A binder for this nuclear transport factor 2 family protein, from an unclassified Novosphingobium, faces a mixed chemical problem. The site spans a helix, strands and loops, with greasy methionines and valines lying among charged side chains and exposed backbone. Covering the greasy parts sheds water, but any polar group buried along the way needs a new partner.

Target sequence: MIGAKRDSVCGRRYSGGNTKGERLMPVTTEDYVAIADHLARYCWHVDEGNEEGWIALWAEDAVFAGVTPEPVQGREALRQIVRMGQASGPGKTRHVAANLMCDYQGGRDRVHASYYNYVTNWADGAKMTVMAMSKAQLVRSGEGWLIQRQDSAMLVA

The starting design is a 64-residue minibinder: GKELSKNDVYIEAFKELMGPGNFSGPAFKAAFRAYERFKNDEDMTADEFKDLFRREVEKALAAQ

All structures and outcomes here are computed, not measured, with each effect coming from a comparison of predicted interfaces. Each step changes the best design so far and is judged against it. Changed residues are always the binder's, and the residues they touch are the target's.

## Step 1: Positions 7, 21 and 23

Problem: In the binder's first helix, Asn7 hydrogen-bonds to the backbone of target Glu70. In the following loop, Gly21 grazes Ser88 and Phe23 rests on Thr129 and Val130. Should Asn7Asp/Gly21Asp/Phe23Leu bind worse?

Solution: Yes, far worse by prediction, with no reliable pose. Asp7 may be repelled by Glu70, though any of the changes could be responsible.

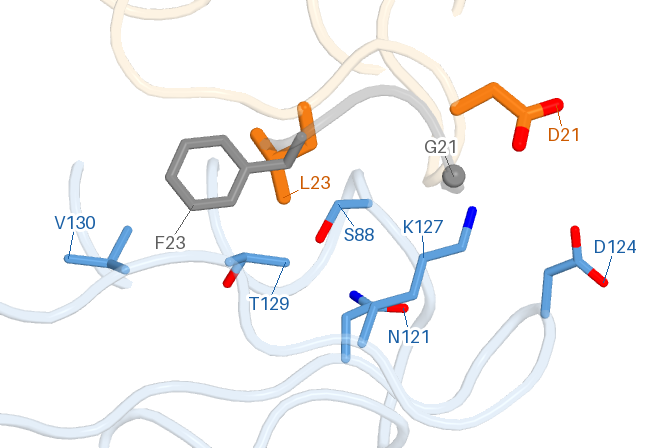
Phe23Leu and Gly21Asp near target Ser88, Thr129 and Val130, with old side chains gray, new ones orange and target residues blue. Only one of the repeated predictions is pictured each time, with dashes for its possible hydrogen bonds; some don't hold up in repeat predictions, and the text doesn't count them.

## Step 2: Positions 24, 28 and 35

Problem: Loop residue Ser24 brushes target Thr129. On the second helix, Phe28 covers Val67 and Met154, while Tyr35 lies against Pro69 and hydrogen-bonds to Glu70. Does Ser24Leu/Phe28Val/Tyr35Phe lose affinity?

Solution: No, predicted affinity is about preserved. Leu24 meets Lys127 and Thr129, Val28 keeps only Met154, and Phe35 still packs without the hydrogen bond. Gains and losses may cancel.

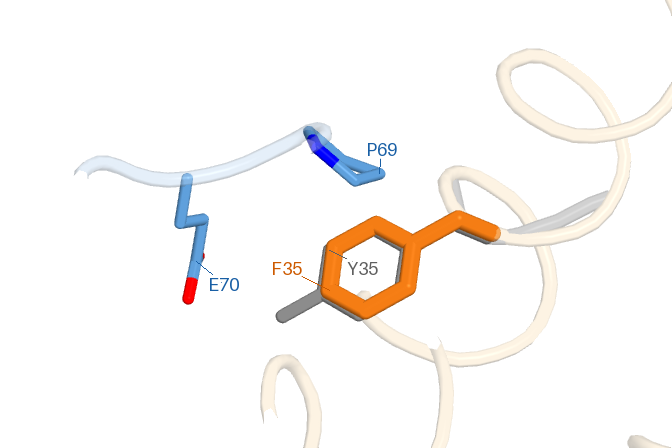
Tyr35Phe beside target Pro69 and Glu70.

## Step 3: Positions 19, 23 and 29

Problem: Loop residue Gly19 skims target Ala87 and Ser88, Phe23 rests on Thr129 and Val130, and Lys29, on the second helix, meets Val156. Would Gly19Leu/Phe23His/Lys29Val be worth keeping?

Solution: No, predicted binding declines sharply. Leu19 finds no steady partner, His23 hydrogen-bonds to Ser88, and Val29 still meets Val156. The contacts explain little; losing glycine's flexibility might strain the loop.

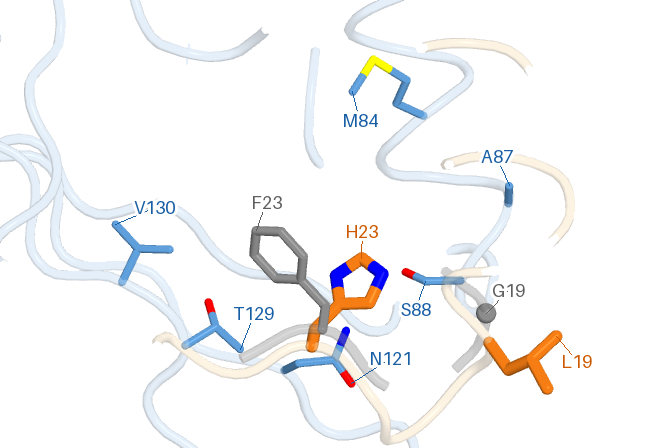
Phe23His and Gly19Leu near target Ala87, Ser88, Asn121 and Thr129.

## Step 4: Positions 25 and 58

Problem: Gly25 begins the second helix and forms a backbone-to-backbone hydrogen bond with target Thr129. Glu58, on the third helix, has no steady contact. Is Gly25Ala/Glu58Asp likely to hurt?

Solution: No, the predicted interaction stays about the same. Ala25 keeps the bond, which needs no side chain, and Asp58 stays clear of the target. Binder Met18 gains a backbone hydrogen bond to Ser88, without evident benefit.

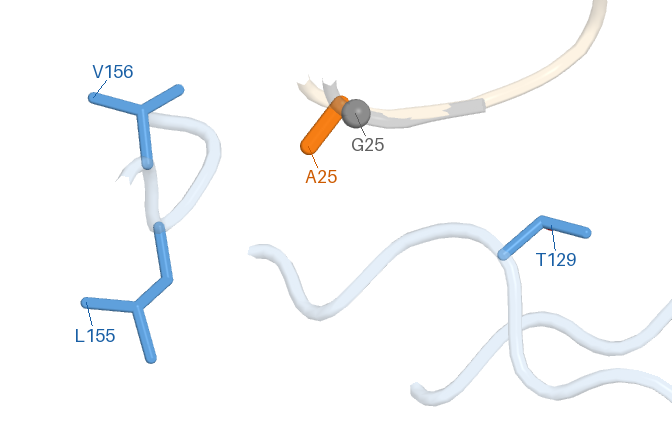
Gly25Ala near target Thr129, Leu155 and Val156.

## Step 5: Positions 10 and 25

Problem: Tyr10, on the first helix, lies against target Thr68 and Pro69, and Gly25 bonds to the Thr129 backbone. With Tyr10Trp/Gly25Ala, would binding remain the same?

Solution: No, it is predicted to increase, and this becomes the best design so far. Trp10 keeps those partners and also reaches Met84, Ala25 keeps its bond, and binder Pro20 gains Ala123. Since the step 4 variant with Gly25Ala was neutral, the larger ring bridging the target's loop and helix is the likelier cause.

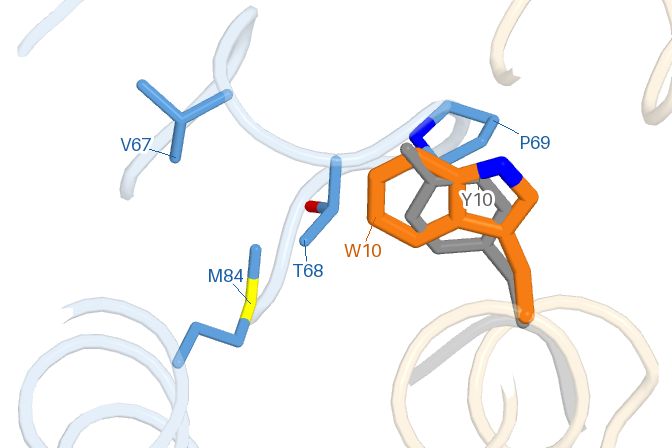
Tyr10Trp among target Thr68, Pro69 and Met84.

## Step 6: Positions 14 and 24

Problem: Phe14, on the first helix, sits against target Met84, and Ser24 brushes Thr129. Should Phe14Met/Ser24Leu bind worse?

Solution: Yes, it is predicted to be far worse and has no dependable pose. Leu24 was tolerated in step 2, so suspicion falls on replacing a flat, rigid ring with a flexible chain.

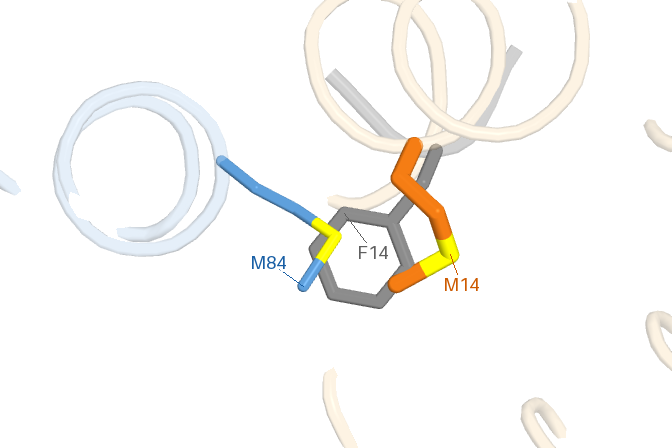
Phe14Met beside target Met84.

## Step 7: Positions 15, 20 and 29

Problem: Lys15, on the first helix, hydrogen-bonds to target Gln80 and lies along Arg83 and Met84. Loop residue Pro20 touches Ser88 and Ala123. Lys29 meets Val156 and bonds to the Ala157 backbone. Does Lys15Glu/Pro20Met/Lys29Arg lose affinity?

Solution: Yes, much predicted affinity is lost. Glu15 keeps only Arg83, forming no salt bridge despite the opposite charge. Met20 loses steady contact and Arg29 only grazes its partners, so the cost is probably shared.

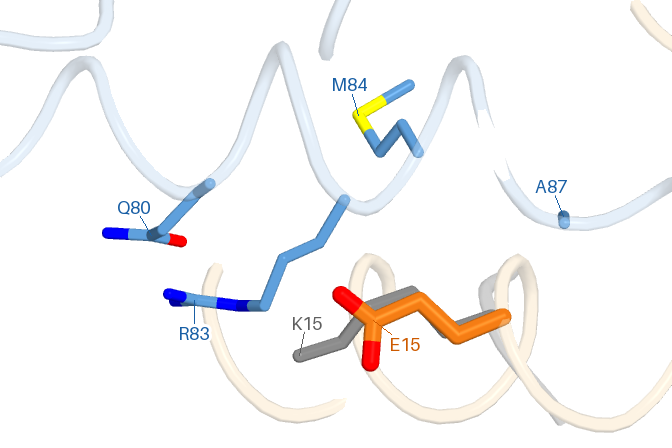
Lys15Glu near target Gln80, Arg83 and Met84.

## Step 8: Positions 7, 15 and 29

Problem: Binder Asn7, Lys15 and Lys29 hydrogen-bond to target Glu70, Gln80 and Ala157, respectively. Would Asn7Lys/Lys15Arg/Lys29Gln be worth keeping?

Solution: No, modelled binding falls steeply. Lys7 forms a salt bridge with Glu70, Arg15 lies on Arg83 and Ala87, and Gln29 meets Val156. The original hydrogen bonds vanish, however, and binder Ile11 leaves Thr68. An exposed salt bridge apparently cannot compensate.

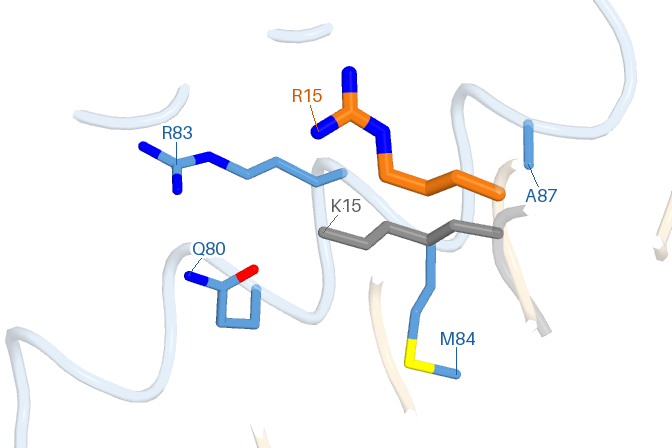
Lys15Arg near target Gln80, Arg83 and Ala87.

## Step 9: Positions 7 and 28

Problem: Asn7 bonds to the backbone of target Glu70, and Phe28 now covers Val130 and Met154. Is Asn7Val/Phe28Glu likely to hurt?

Solution: Yes, the prediction is worse. Val7 touches Glu70 and Val72 but has no side-chain group for hydrogen bonding, and Glu28 hardly reaches Met154. A carboxylate probably suits that greasy patch poorly.

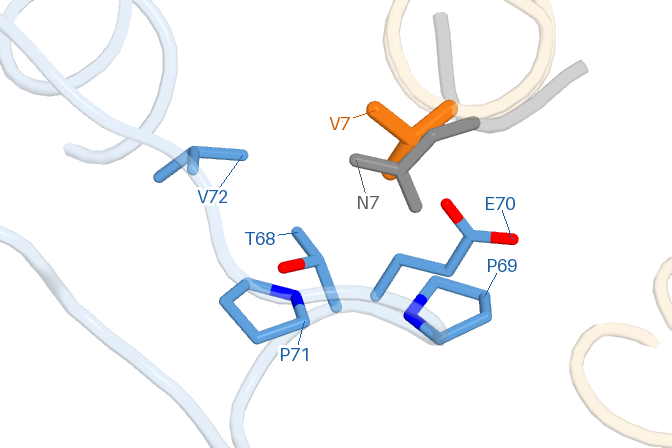
Asn7Val near target Glu70 and Val72.

## Step 10: Positions 32 and 39

Problem: On the second helix, Phe32 covers target Val67, Thr68 and Pro69, and Lys39 forms a salt bridge with Glu70. With Phe32Asp/Lys39Arg, would binding remain the same?

Solution: No, it is expected to decrease. Asp32 only skims Pro69, and Arg39, though still positive, loses the salt bridge. Both the uncovered nonpolar surface and the broken charge pair plausibly contribute.

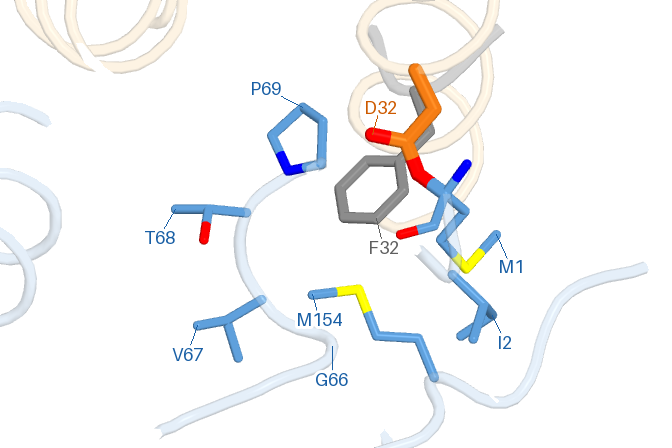
Phe32Asp near target Val67, Thr68 and Pro69.

## Step 11: Positions 15 and 23

Problem: Lys15 bonds to target Gln80 and lies along Arg83 and Met84, while Phe23 now rests on Ser88 and Thr129. Should Lys15Ile/Phe23Ile bind worse?

Solution: No, the prediction is about the same. Ile15 trades the hydrogen bond for contact with Ala87, and Ile23 keeps the ring's partners, though binder Phe32 leaves Val67. Nonpolar packing seems able to stand in for lysine here.

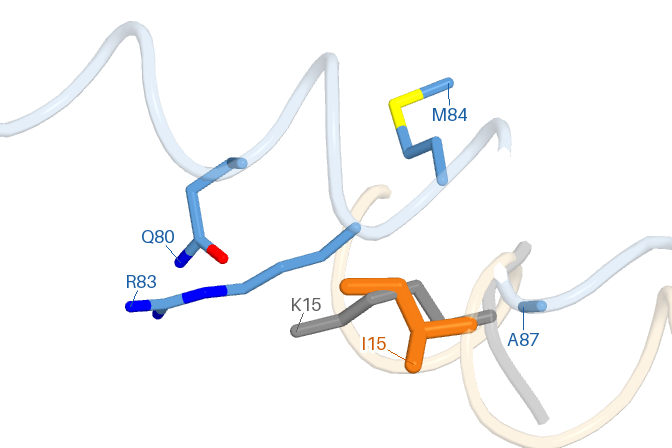
Lys15Ile near target Arg83, Met84 and Ala87.

## Step 12: Positions 24, 35 and 39

Problem: Ser24 brushes target Thr129, while Tyr35 hydrogen-bonds to Glu70 and Lys39 pairs with its charge. Does Ser24Tyr/Tyr35Phe/Lys39Tyr lose affinity?

Solution: Yes, the predicted loss is large, and no convincing pose emerges. Phe35 was tolerated in step 2 with Lys39 present, so removing both hydroxyl and charge may be too much. Bulky Tyr24 could also interfere.

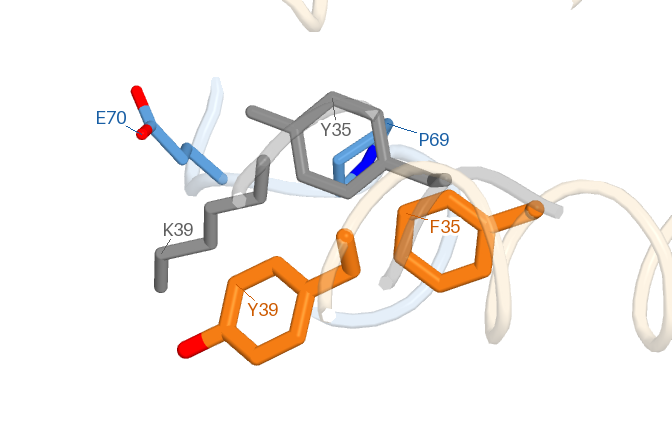
Tyr35Phe and Lys39Tyr beside target Pro69 and Glu70.

## Step 13: Positions 23, 24 and 28

Problem: Phe23 rests on target Ser88 and Thr129, Ser24 brushes Thr129, and Phe28 covers Val130 and Met154. Would Phe23Ser/Ser24Thr/Phe28Met be worth keeping?

Solution: Yes, predicted binding improves, making this the best design so far. Ser23 makes only light contact, Thr24 settles on Thr129, and Met28 keeps Met154. Binder Pro20 loosens its hold, while the Gly21 backbone gains hydrogen bonds to Ser88 and Lys127. Less bulk may let the loop reseat, but no single change can be credited.

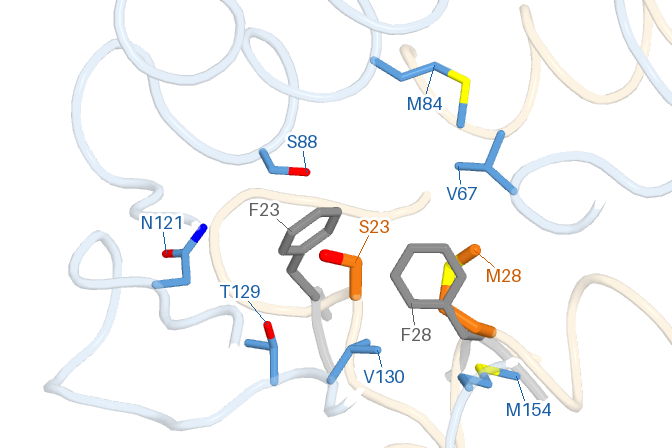
Phe23Ser and Phe28Met near target Ser88, Thr129, Val130 and Met154.

## Step 14: Positions 11, 14 and 39

Problem: On the first helix, Ile11 touches target Thr68 and Met84, and Phe14 also meets Met84. Lys39 pairs with Glu70. Is Ile11Met/Phe14Asn/Lys39Ile likely to hurt?

Solution: Yes, the prediction is far worse, with no trustworthy pose. Polar Asn14 is probably a poor cover for Met84, and Ile39 cannot form a salt bridge.

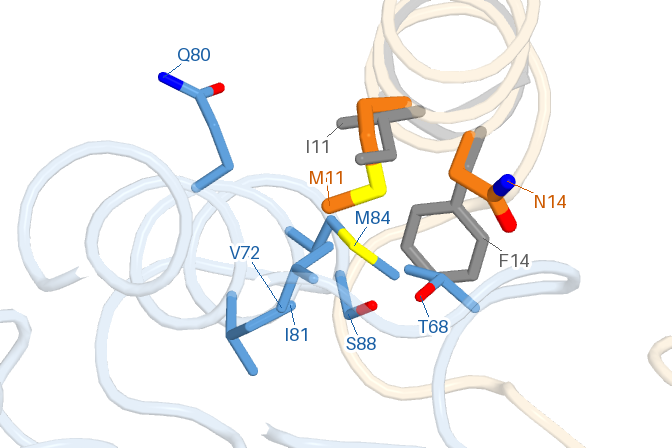
Ile11Met and Phe14Asn, overlaid on the earlier design's pose, near target Thr68, Gln80 and Met84.

## Step 15: Positions 11 and 20

Problem: Ile11 spans target Thr68 and Met84, and Pro20 lightly touches the region around Ser88 and Ala123. With Ile11Val/Pro20Asn, would binding remain the same?

Solution: No, computed binding decreases. Val11 meets Gln80 and Met84 but loses Thr68, and Asn20 bonds backbone to backbone with Ser88. Binder Lys15 loses its bond to Gln80, Gly21 its bond to Lys127, and Thr24 its packing on Thr129, suggesting a wider shift in fit.

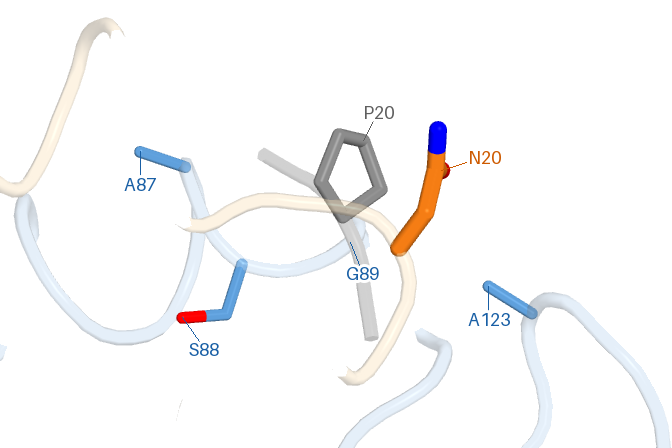
Pro20Asn near target Ala87, Ser88 and Ala123.

## Step 16: Positions 11, 20 and 29

Problem: Ile11 spans target Thr68 and Met84, Pro20 skims the Ser88 region, and Lys29 now only grazes Met154 and Val156. Should Ile11Phe/Pro20Ala/Lys29Arg bind worse?

Solution: Yes, by prediction it should. Phe11 adds Gln80, Ala20 stays peripheral, Arg29 meets Val156, and binder Ser23 bonds to Ser88. Yet Asn7 loses its bond to Glu70, and Lys15 leaves Arg83 and Met84. The bulkier ring may displace the first helix.

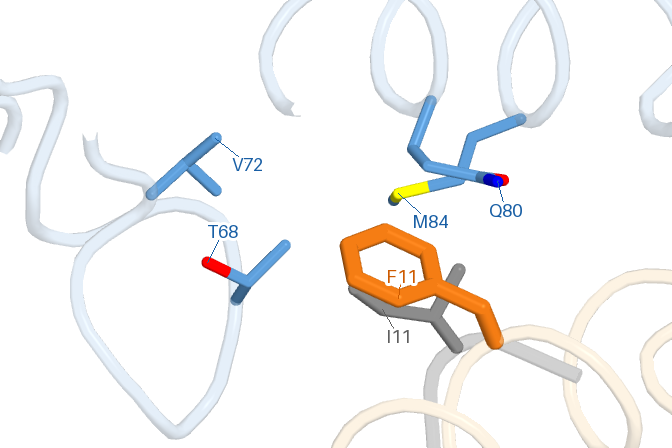
Ile11Phe among target Thr68, Gln80 and Met84.

## Step 17: Positions 14 and 29

Problem: Phe14 sits against target Met84, and Lys29 grazes Met154 and Val156. Does Phe14Ile/Lys29Glu lose affinity?

Solution: Yes, predicted affinity drops greatly. Ile14 still meets Met84 and Glu29 touches Val156, but binder Trp10 loses Thr68 and Met84, and Ile11 loses Thr68. The Phe14 ring may help position its neighbors, though the charge reversal could also matter.

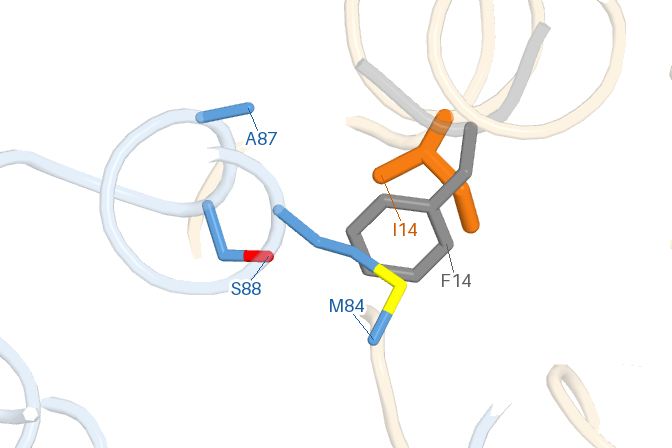
Phe14Ile near target Met84, Ala87 and Ser88.

## Step 18: Positions 7 and 14

Problem: Asn7 bonds to the backbone of target Glu70, and Phe14 sits against Met84. Would Asn7Glu/Phe14Ile be worth keeping?

Solution: No, predicted binding declines heavily, leaving no credible pose. Ile14 again accompanies a large loss, and Glu7 may add repulsion from Glu70.

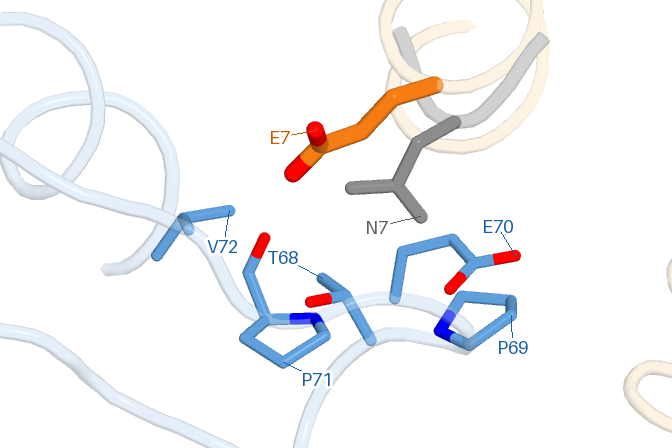
Asn7Glu, overlaid on the earlier design's pose, near target Pro69, Glu70 and Val72.

## The resulting design

The best design overall comes from step 13 and carries Tyr10Trp/Phe23Ser/Ser24Thr/Gly25Ala/Phe28Met. It is predicted to bind far better than the start, with a confidently modelled interface.

Final sequence: GKELSKNDVWIEAFKELMGPGNSTAPAMKAAFRAYERFKNDEDMTADEFKDLFRREVEKALAAQ

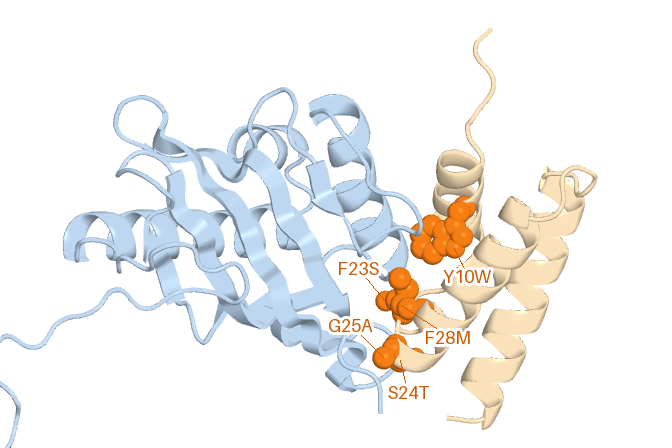
The whole final complex, with the target pale blue, the binder pale orange and side chains that differ from the start as orange spheres.

## What this target wants

The predictions favor a nonpolar cluster of binder Trp10, Ile11 and Phe14 over target Thr68, Pro69 and Met84. Every variant replacing Ile11 or Phe14 fares worse, though always alongside other changes. On the second helix, they favor a ring at 32 over target Val67 through Pro69, and a nonpolar residue at 28, such as methionine, against Met154.

Around target Glu70, they favor binder Asn7 for the backbone hydrogen bond and Lys39 for the salt bridge, with a ring at 35 whose hydroxyl seems less essential. Binder position 15 accepts lysine or isoleucine along the target's helix. In and just after the binder's loop, the favored set is Gly19, Pro20, Gly21, Ser23, Thr24 and Ala25, with backbone hydrogen bonds to target Ser88, Lys127 and Thr129. Lys29 is worth retaining despite its light contact, since every variant replacing it scores as a loss.

The predictions argue against acids at binder position 7, charges on the nonpolar patches under 28 and 32, and any new contact that costs the packing and hydrogen bonds already in place.